# Single changes to a minibinder against UPF0310 protein BN000_01237

The target is UPF0310 protein BN000_01237 from Bacillales, possibly just one domain of it.

Target sequence: MNKRYWIGIVSEEHVRLGEKGGFAQLCHGKCAPLKKMKEGDGLIYYSTKTKYPDGYPLQSFTAIGTVKTGDVYRYEMSPEFIPYRIDIEYQPCQNVKYSSIKPMLKFPKEYDNIGLVFRRGQFEIKQEDFITIATAMGVTFHGMGIQI

Starting minibinder: QSLEEILSKVQKRFKEVYDETKDLRKAIKDAIKYIKEQLKDPLEKKIIERYLKLAFPDDDDMDSIKNPEEFLEALRIIFSLVSKFVELLKASQ

A model of the two together, with the target as the first chain:
């Protein structure tokens, strides 16, 4: 089975909430981004800011995990906000500044305007880039779900 | 010889070549050749060469590295990543 690897763009504050709860919520709670991800896929969070909308710049990878079952479900946070979620097996990791490893990544070289790509809220990367980021974050290959 | 020792030696050599020639591209190419010659472990060599190609493409018609300090910093990061990769690989076994 070919695993896919994803970057999700979420403020660090919301990353920590999802990490504690074992879930991911992307693109303001939309279903479509989550439906692209399947059991065993890798997910790395990228956080432009420490919190939304009034945090400080962070520009760092902030969490990493794998998609558990791939079931997308609704979760009532309030009567007015019932976002979609997917369950993630998160791994202990360290934050890594984007600028520190950018030269060793392929995906920044594949786009004319990487800032627009980050604004998508979610995009796919190659396994090679996932491994580079995961390594920098201090995640074991067992935790990545990758045999070497 | 450890990756730290190789890094220290290649950074010193790069600075010497650059100071003598004032040719950043030549100094980078010399440093990369030196790194390949110093690496004995096949795994370390394969991974470092991959990152060197990504960070310093040989046939790039635009030099992404604008000054010596950017090259030195990128080298430090590459060697740190490779050292961490090897450490994590051992932890997975």
């Amino acid at each position: 089975m070919n695993k896919r690897y994803w970057i999700g763009i979420v403020s660090e504050e919301h990353v920590r909430l999802g990490e504690k709860g074992g879930f991911a919520q992307l693109c303001h709670g939309k279903c479509a981004p989550l439906k692209k991800m399947k059991e065993g896929d890798g997910l790395i969070y990228y956080s432009t800011k420490t919190k939304y909308p009034d945090g400080y710049p962070l520009q760092s990878f902030t969490a990493i995990g794998t998609v558990k079952t791939g079931d997308v479900y609704r979760y009532e946070m309030s009567p007015e906000f019932i976002p979609y979620r997917i369950d993630i097996e998160y791994q202990p990791c360290q934050n890594v500044k984007y600028s520190s490893i950018k030269p060793m990544l392929k995906f920044p070289k594949e786009y004319d305007n990487i800032g627009l790509v980050f604004r998508r809220g979610q995009f796919e990367i190659k396994q090679e880039d996932f491994i580079t980021i995961a390594t920098a974050m201090g995640v074991t290959f067992h935790g990545m779900g990758i045999q070497i | 010889q450890s990756l730290e020792e190789i890094l220290s030696k290649v950074q010193k050599r790069f600075k010497e070549v650059y100071d003598e020639t004032k040719d950043l591209r030549k100094a980078i190419k010399d440093a990369i050749k030196y790194i390949k010659e110093q690496l004995k472990d096949p795994l370390e060599k394969k991974i470092i060469e991959r990152y060197l190609k990504l960070a310093f493409p040989d046939d790039d018609d635009m030099d992404s590295i604008k000054n010596p300090e950017e090259f030195l910093e990128a080298l430090r990061i590459i060697f740190s990543l490779v050292s961490k990769f090897v450490e994590l690989l051992k932890a997975s076994q």

All structures and shifts in binding described here are computed predictions, not laboratory measurements.

## 1. F85L

In the starting design, the first parent, F85 of helix 5 rests against the target's T135, F141 and I148. The F85L mutant's predicted affinity for the target is higher than the parent's.

L85 keeps target F141, trades T135 and I148 for I131, and remains hydrophobic. Nearby, binder K84 and L88 leave target T135, and K84 loses its hydrogen bond to the target's A136 backbone. Leucine may fit more easily than a rigid ring, though the contacts alone do not explain the gain. This mutant becomes the parent.

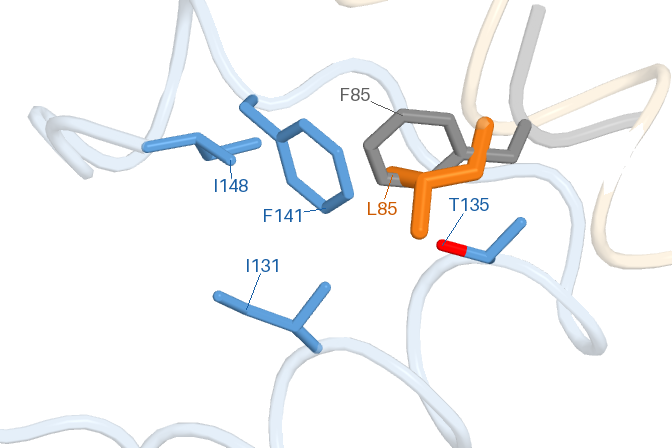
F85L, with the old side chain in gray, the new one in orange, and target residues I131, T135, F141 and I148 in blue. Dashes in these pictures mark polar contacts in a single prediction; the text follows the consensus of the predictions, so the two can differ.

## 2. Y51F

Binder Y51, in helix 3, lies against target M104 and T132 and hydrogen-bonds to T132. Predicted affinity for Y51F is severely compromised.

F51 touches the same residues, but without a hydroxyl it cannot make the hydrogen bond. Binder L85 also loses target I131 and F141, while K84 regains T135. The hydroxyl probably helps hold the binder in register. The parent keeps Y51.

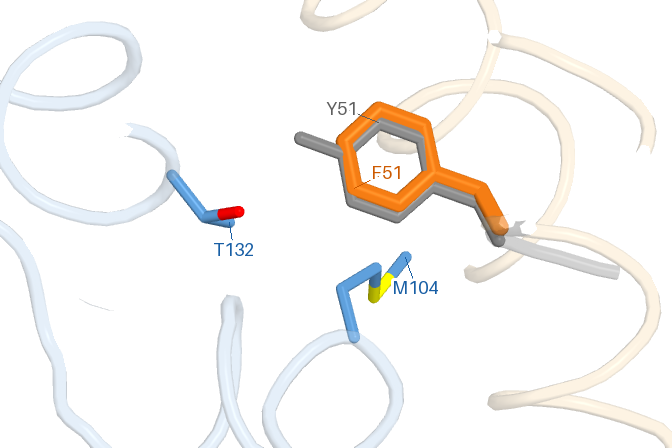
Y51F beside target M104 and T132.

## 3. A74T

Binder A74, in helix 5, only grazes target M104. In terms of predicted binding, A74T is an improvement over the parent.

T74 reaches target P103, and its larger, branched side chain plausibly fills space that alanine leaves open. In helix 3, binder L54 gains contact with target K109, and R50 comes near the similarly charged target K106. The change is carried forward.

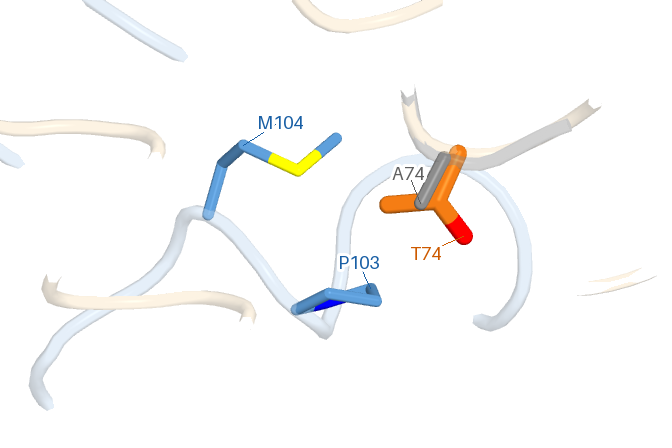
A74T with target P103 and M104.

## 4. L88E

Further along helix 5, binder L88 leans on target T140 and F141. L88E is expected to strengthen the complex.

E88 retains those contacts, adds target H142, and hydrogen-bonds to that histidine and to the backbone of F141 and H142. Binder L81 picks up target I101, while L85 shifts from I131 to T135. The likely benefit is a polar tip that pairs with backbone groups, which leucine's side chain cannot do. The parent now carries A74T/F85L/L88E.

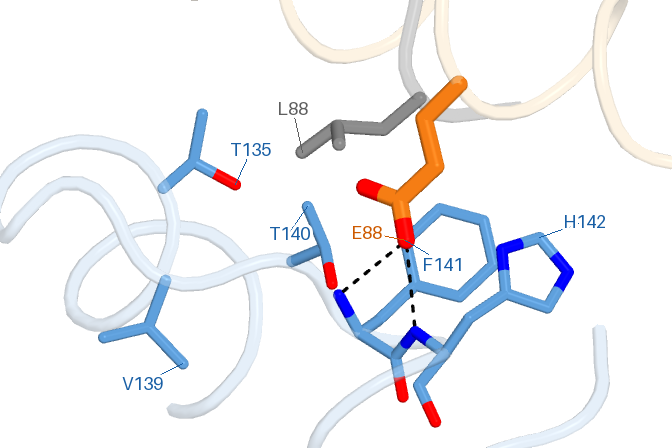
L88E with target T135, V139, T140, F141 and H142.

## 5. E88Q

Binder E88 touches target T140, F141 and H142, with hydrogen bonds to the last two. When E88Q is introduced, the modelled complex is about as tight as before.

Q88 gives up H142 but keeps T140, F141 and the hydrogen bond to the F141 backbone. Binder R50 also moves away from target K106. Neither the negative charge nor the H142 bonds seem essential, so the backbone bond shared by glutamate and glutamine may be their advantage over leucine. E88 stays.

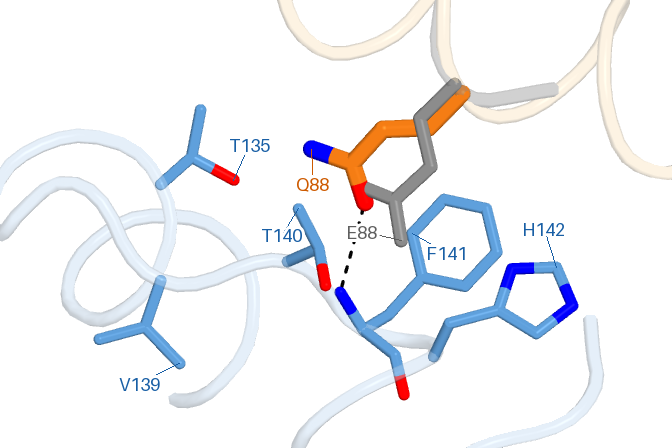
E88Q with target T135, V139, T140, F141 and H142.

## 6. S92A

Binder S92, at the end of helix 5, only brushes target H142 in the parent. The S92A mutant's predicted affinity is essentially the same as the parent's.

A92 makes the same glancing contact, suggesting that the serine hydroxyl contributes little at this stage. The change is not kept.

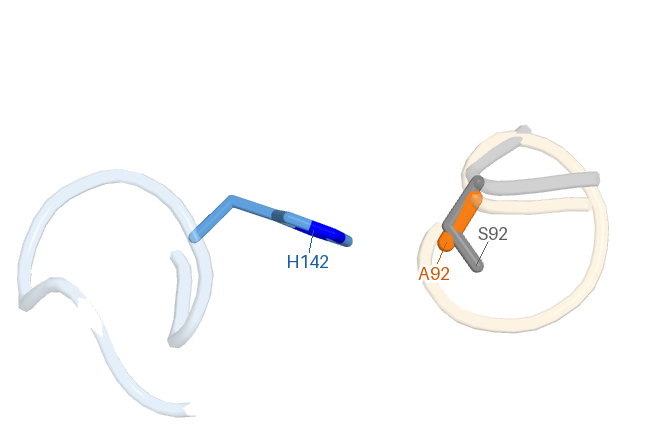
S92A next to target H142.

## 7. L81M

Binder L81, in the middle of helix 5, nestles among target I101, M104, T135 and A136. Predicted affinity for L81M is compromised.

M81 loses I101 and gains T132 while keeping the rest. Methionine is also hydrophobic, but its longer, more flexible chain probably matches this site less well than branched leucine. The parent keeps L81.

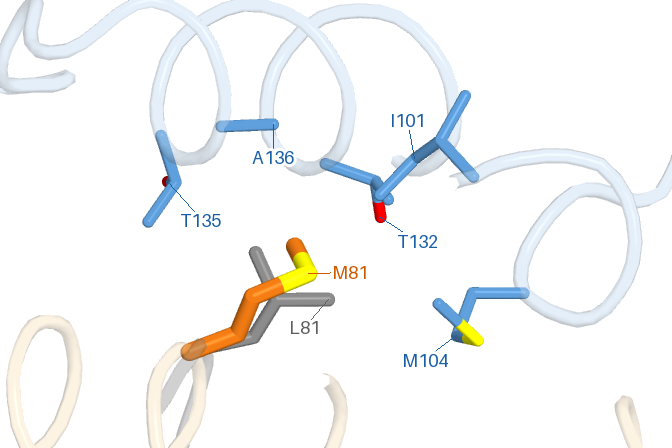
L81M among target I101, M104, T132, T135 and A136.

## 8. A55Y

Binder A55, in helix 3, sits against target P103, and their backbones share a hydrogen bond. In terms of predicted binding, A55Y is a large step backward from the parent.

The mutant has no reliably placed complex, so its contacts cannot be read. Where backbones approach this closely, there is probably no room for a tyrosine ring. A55 stays.

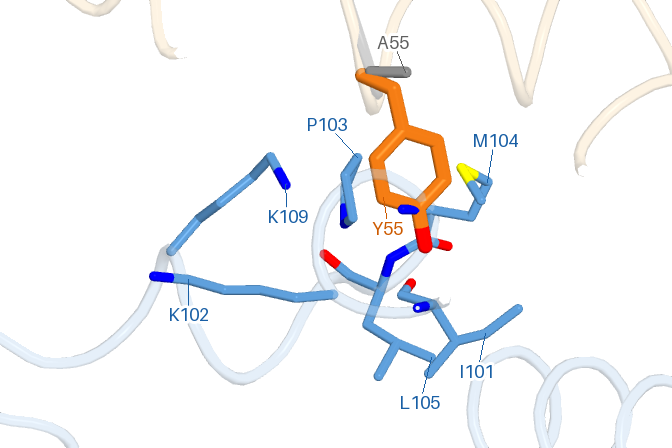
The A55Y mutant laid onto the parent's pose, with target I101, K102, P103, M104, L105 and K109.

## 9. I77M

Binder I77, in helix 5, contacts target S100 and M104. I77M is expected to leave the strength of the complex roughly unchanged.

M77 holds on to M104 and exchanges S100 for I101, while binder R50 moves from near target K106 to touch E128. Either hydrophobic side chain appears able to cover M104. The parent is retained.

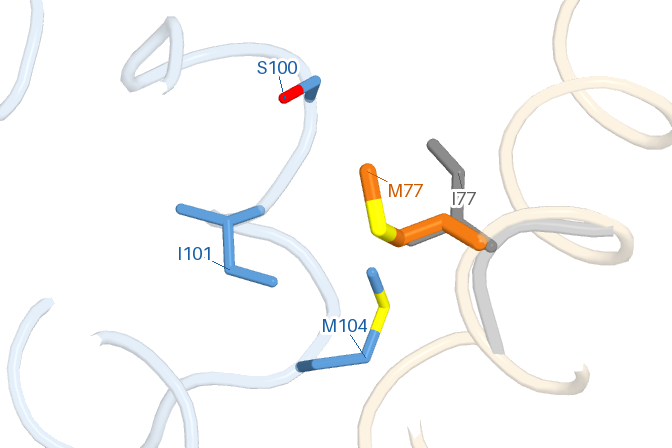
I77M with target S100, I101 and M104.

## 10. L89I

Binder L89, late in helix 5, lies against target F141 and I148. When L89I is introduced, the modelled complex is hardly different in strength.

I89 keeps F141 but no longer reaches I148, which suggests that the I148 contact is dispensable. L89 remains in the parent.

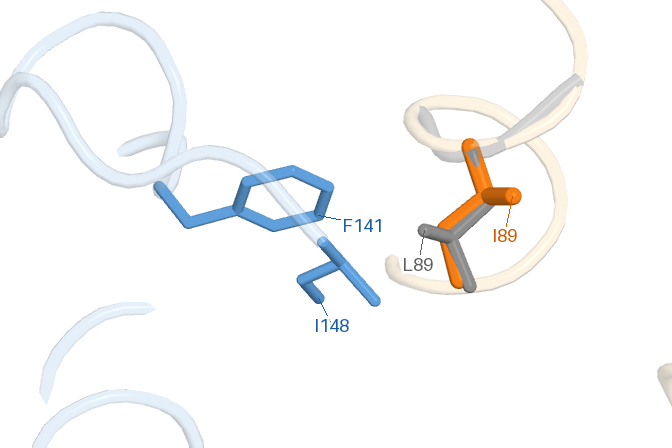
L89I beside target F141 and I148.

## 11. L85N

In the current parent, binder L85 touches target T135 and F141. The L85N mutant's predicted affinity is far lower than the parent's.

N85 makes no consistent contact with the target, and the binder docks differently. Asparagine is near leucine in size but polar, a poor partner for the F141 ring. Both phenylalanine and leucine support the original pose, so this position probably needs a hydrophobic side chain. The change is dropped.

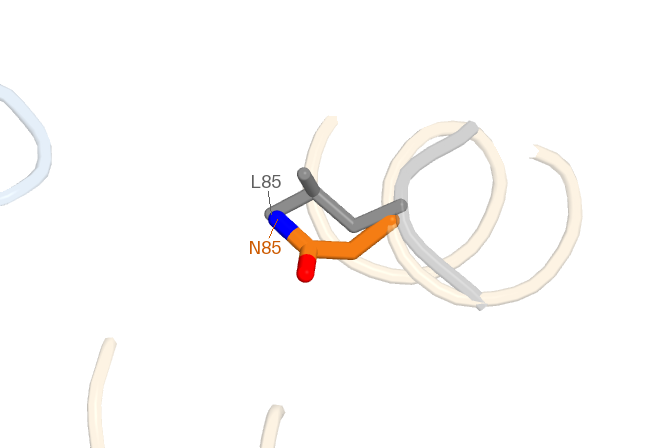
L85N, with the parent binder laid onto the new pose and no target residue close enough to be drawn.

## 12. L81W

This change returns to binder L81 and its site among target I101, M104, T135 and A136. Predicted affinity for L81W is badly compromised.

No trustworthy docking arrangement emerges. Tryptophan's double ring is presumably too bulky for a space that leucine already fills. L81 stays.

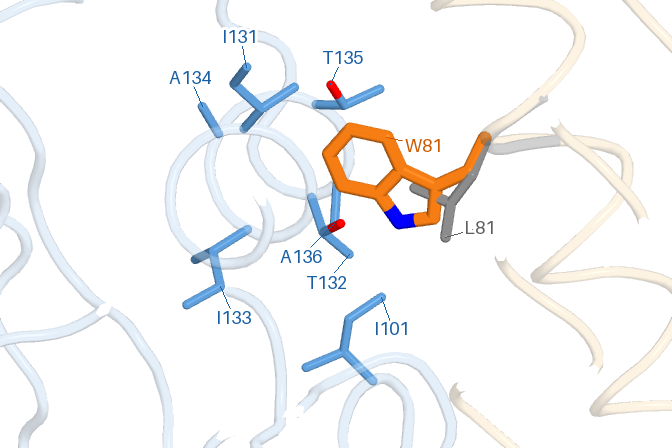
The L81W mutant laid onto the parent's pose, with target I101 and I131 through A136.

## 13. L81A

Here alanine replaces binder L81, which bridges target I101 and M104 on one side and T135 and A136 on the other. In terms of predicted binding, L81A falls far behind the parent.

The binder's placement is again uncertain. A lone methyl group probably cannot span the site and leaves a gap in the middle of the interface. The parent is unchanged.

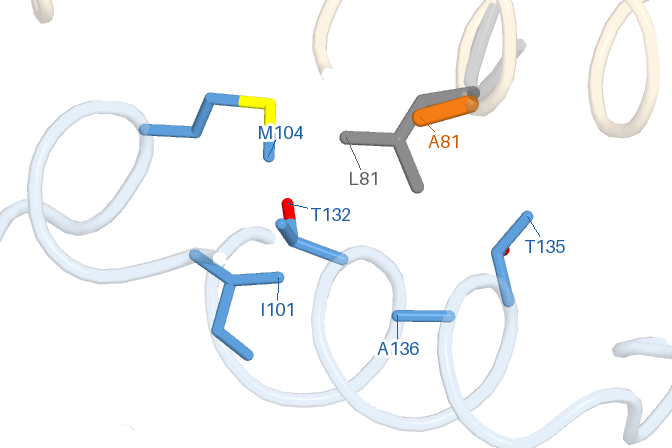
L81A with target I101, M104, T132, T135 and A136.

## 14. L81Y

Tyrosine now takes the place of binder L81, the partner of target I101, M104, T135 and A136. L81Y is expected to weaken the complex greatly.

The binder adopts another pose, with Y81 against target N113 and L116 instead. Together with the methionine, tryptophan and alanine mutants, this suggests that the original site selects for both leucine's size and its shape. L81 is kept.

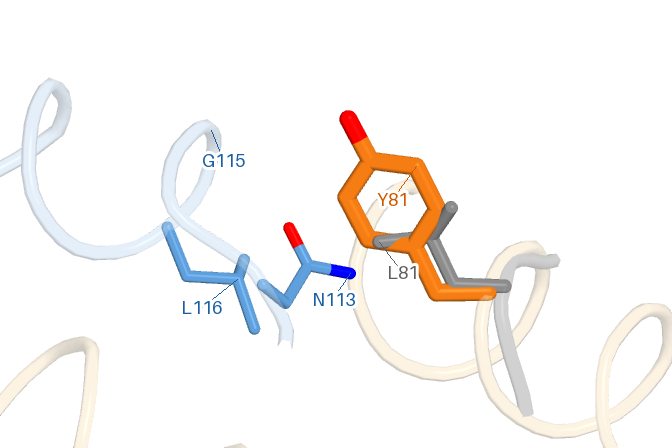
L81Y, with the parent binder laid onto the new pose, beside target N113, G115 and L116.

## 15. R50N

Binder R50, in helix 3, forms a salt bridge with target E128 but also lies near the positive target K106. When R50N is introduced, the modelled complex is about equally tight.

N50 has no lasting contact with the target. Losing an attraction and a repulsion together may cancel out, or this position may simply matter little. R50 stays.

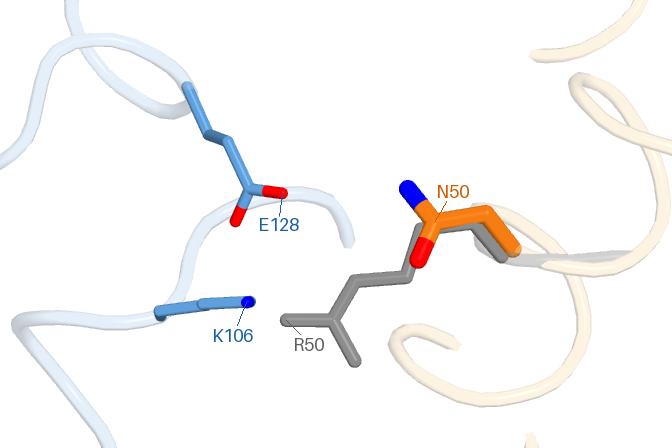
R50N with target K106 and E128.

## The best design

The best design is A74T/F85L/L88E, with a confidently modelled interface and far better predicted binding than the start. In its final model, binder T74 rests on target M104 rather than P103, so that residue's exact partner is uncertain.

Final sequence: QSLEEILSKVQKRFKEVYDETKDLRKAIKDAIKYIKEQLKDPLEKKIIERYLKLAFPDDDDMDSIKNPEEFLETLRIIFSLVSKLVEELKASQ

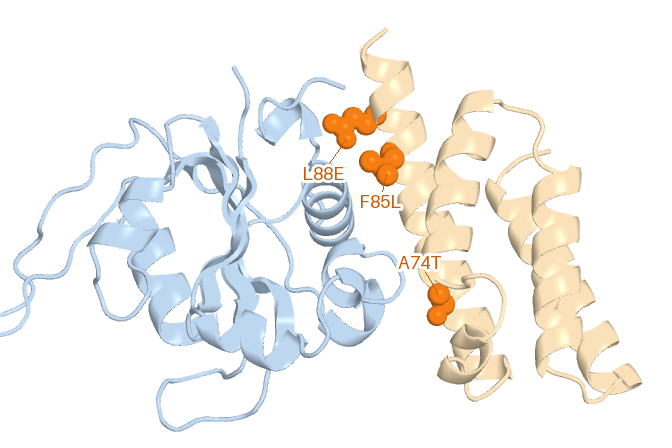
The whole final complex, with the target in pale blue, the binder in pale orange, and the side chains that differ from the start as orange spheres.

## What this target wants

The predictions favor hydrophobic cover for target M104 and F141, supported by well-placed hydrogen bonds. Binder Y51, L54, T74, I77, I78 and L81 gather around M104. Position 81 prefers leucine to every alternative tried, and position 51 needs tyrosine's hydroxyl, apparently for target T132. Position 85 favors a hydrophobic side chain against target F141, with leucine ahead of phenylalanine.

Alanine suits the close approach of binder position 55 to target P103, and threonine does better than alanine at 74. At 88, the models favor glutamate or glutamine, either of which can hydrogen-bond to the target's F141 backbone. Positions 50, 77, 89 and 92 each tolerate the one replacement tried.

The predictions argue against a bulky ring at binder position 55 or 81, a much smaller side chain at 81, a polar one such as asparagine at 85, and removal of the hydroxyl at 51.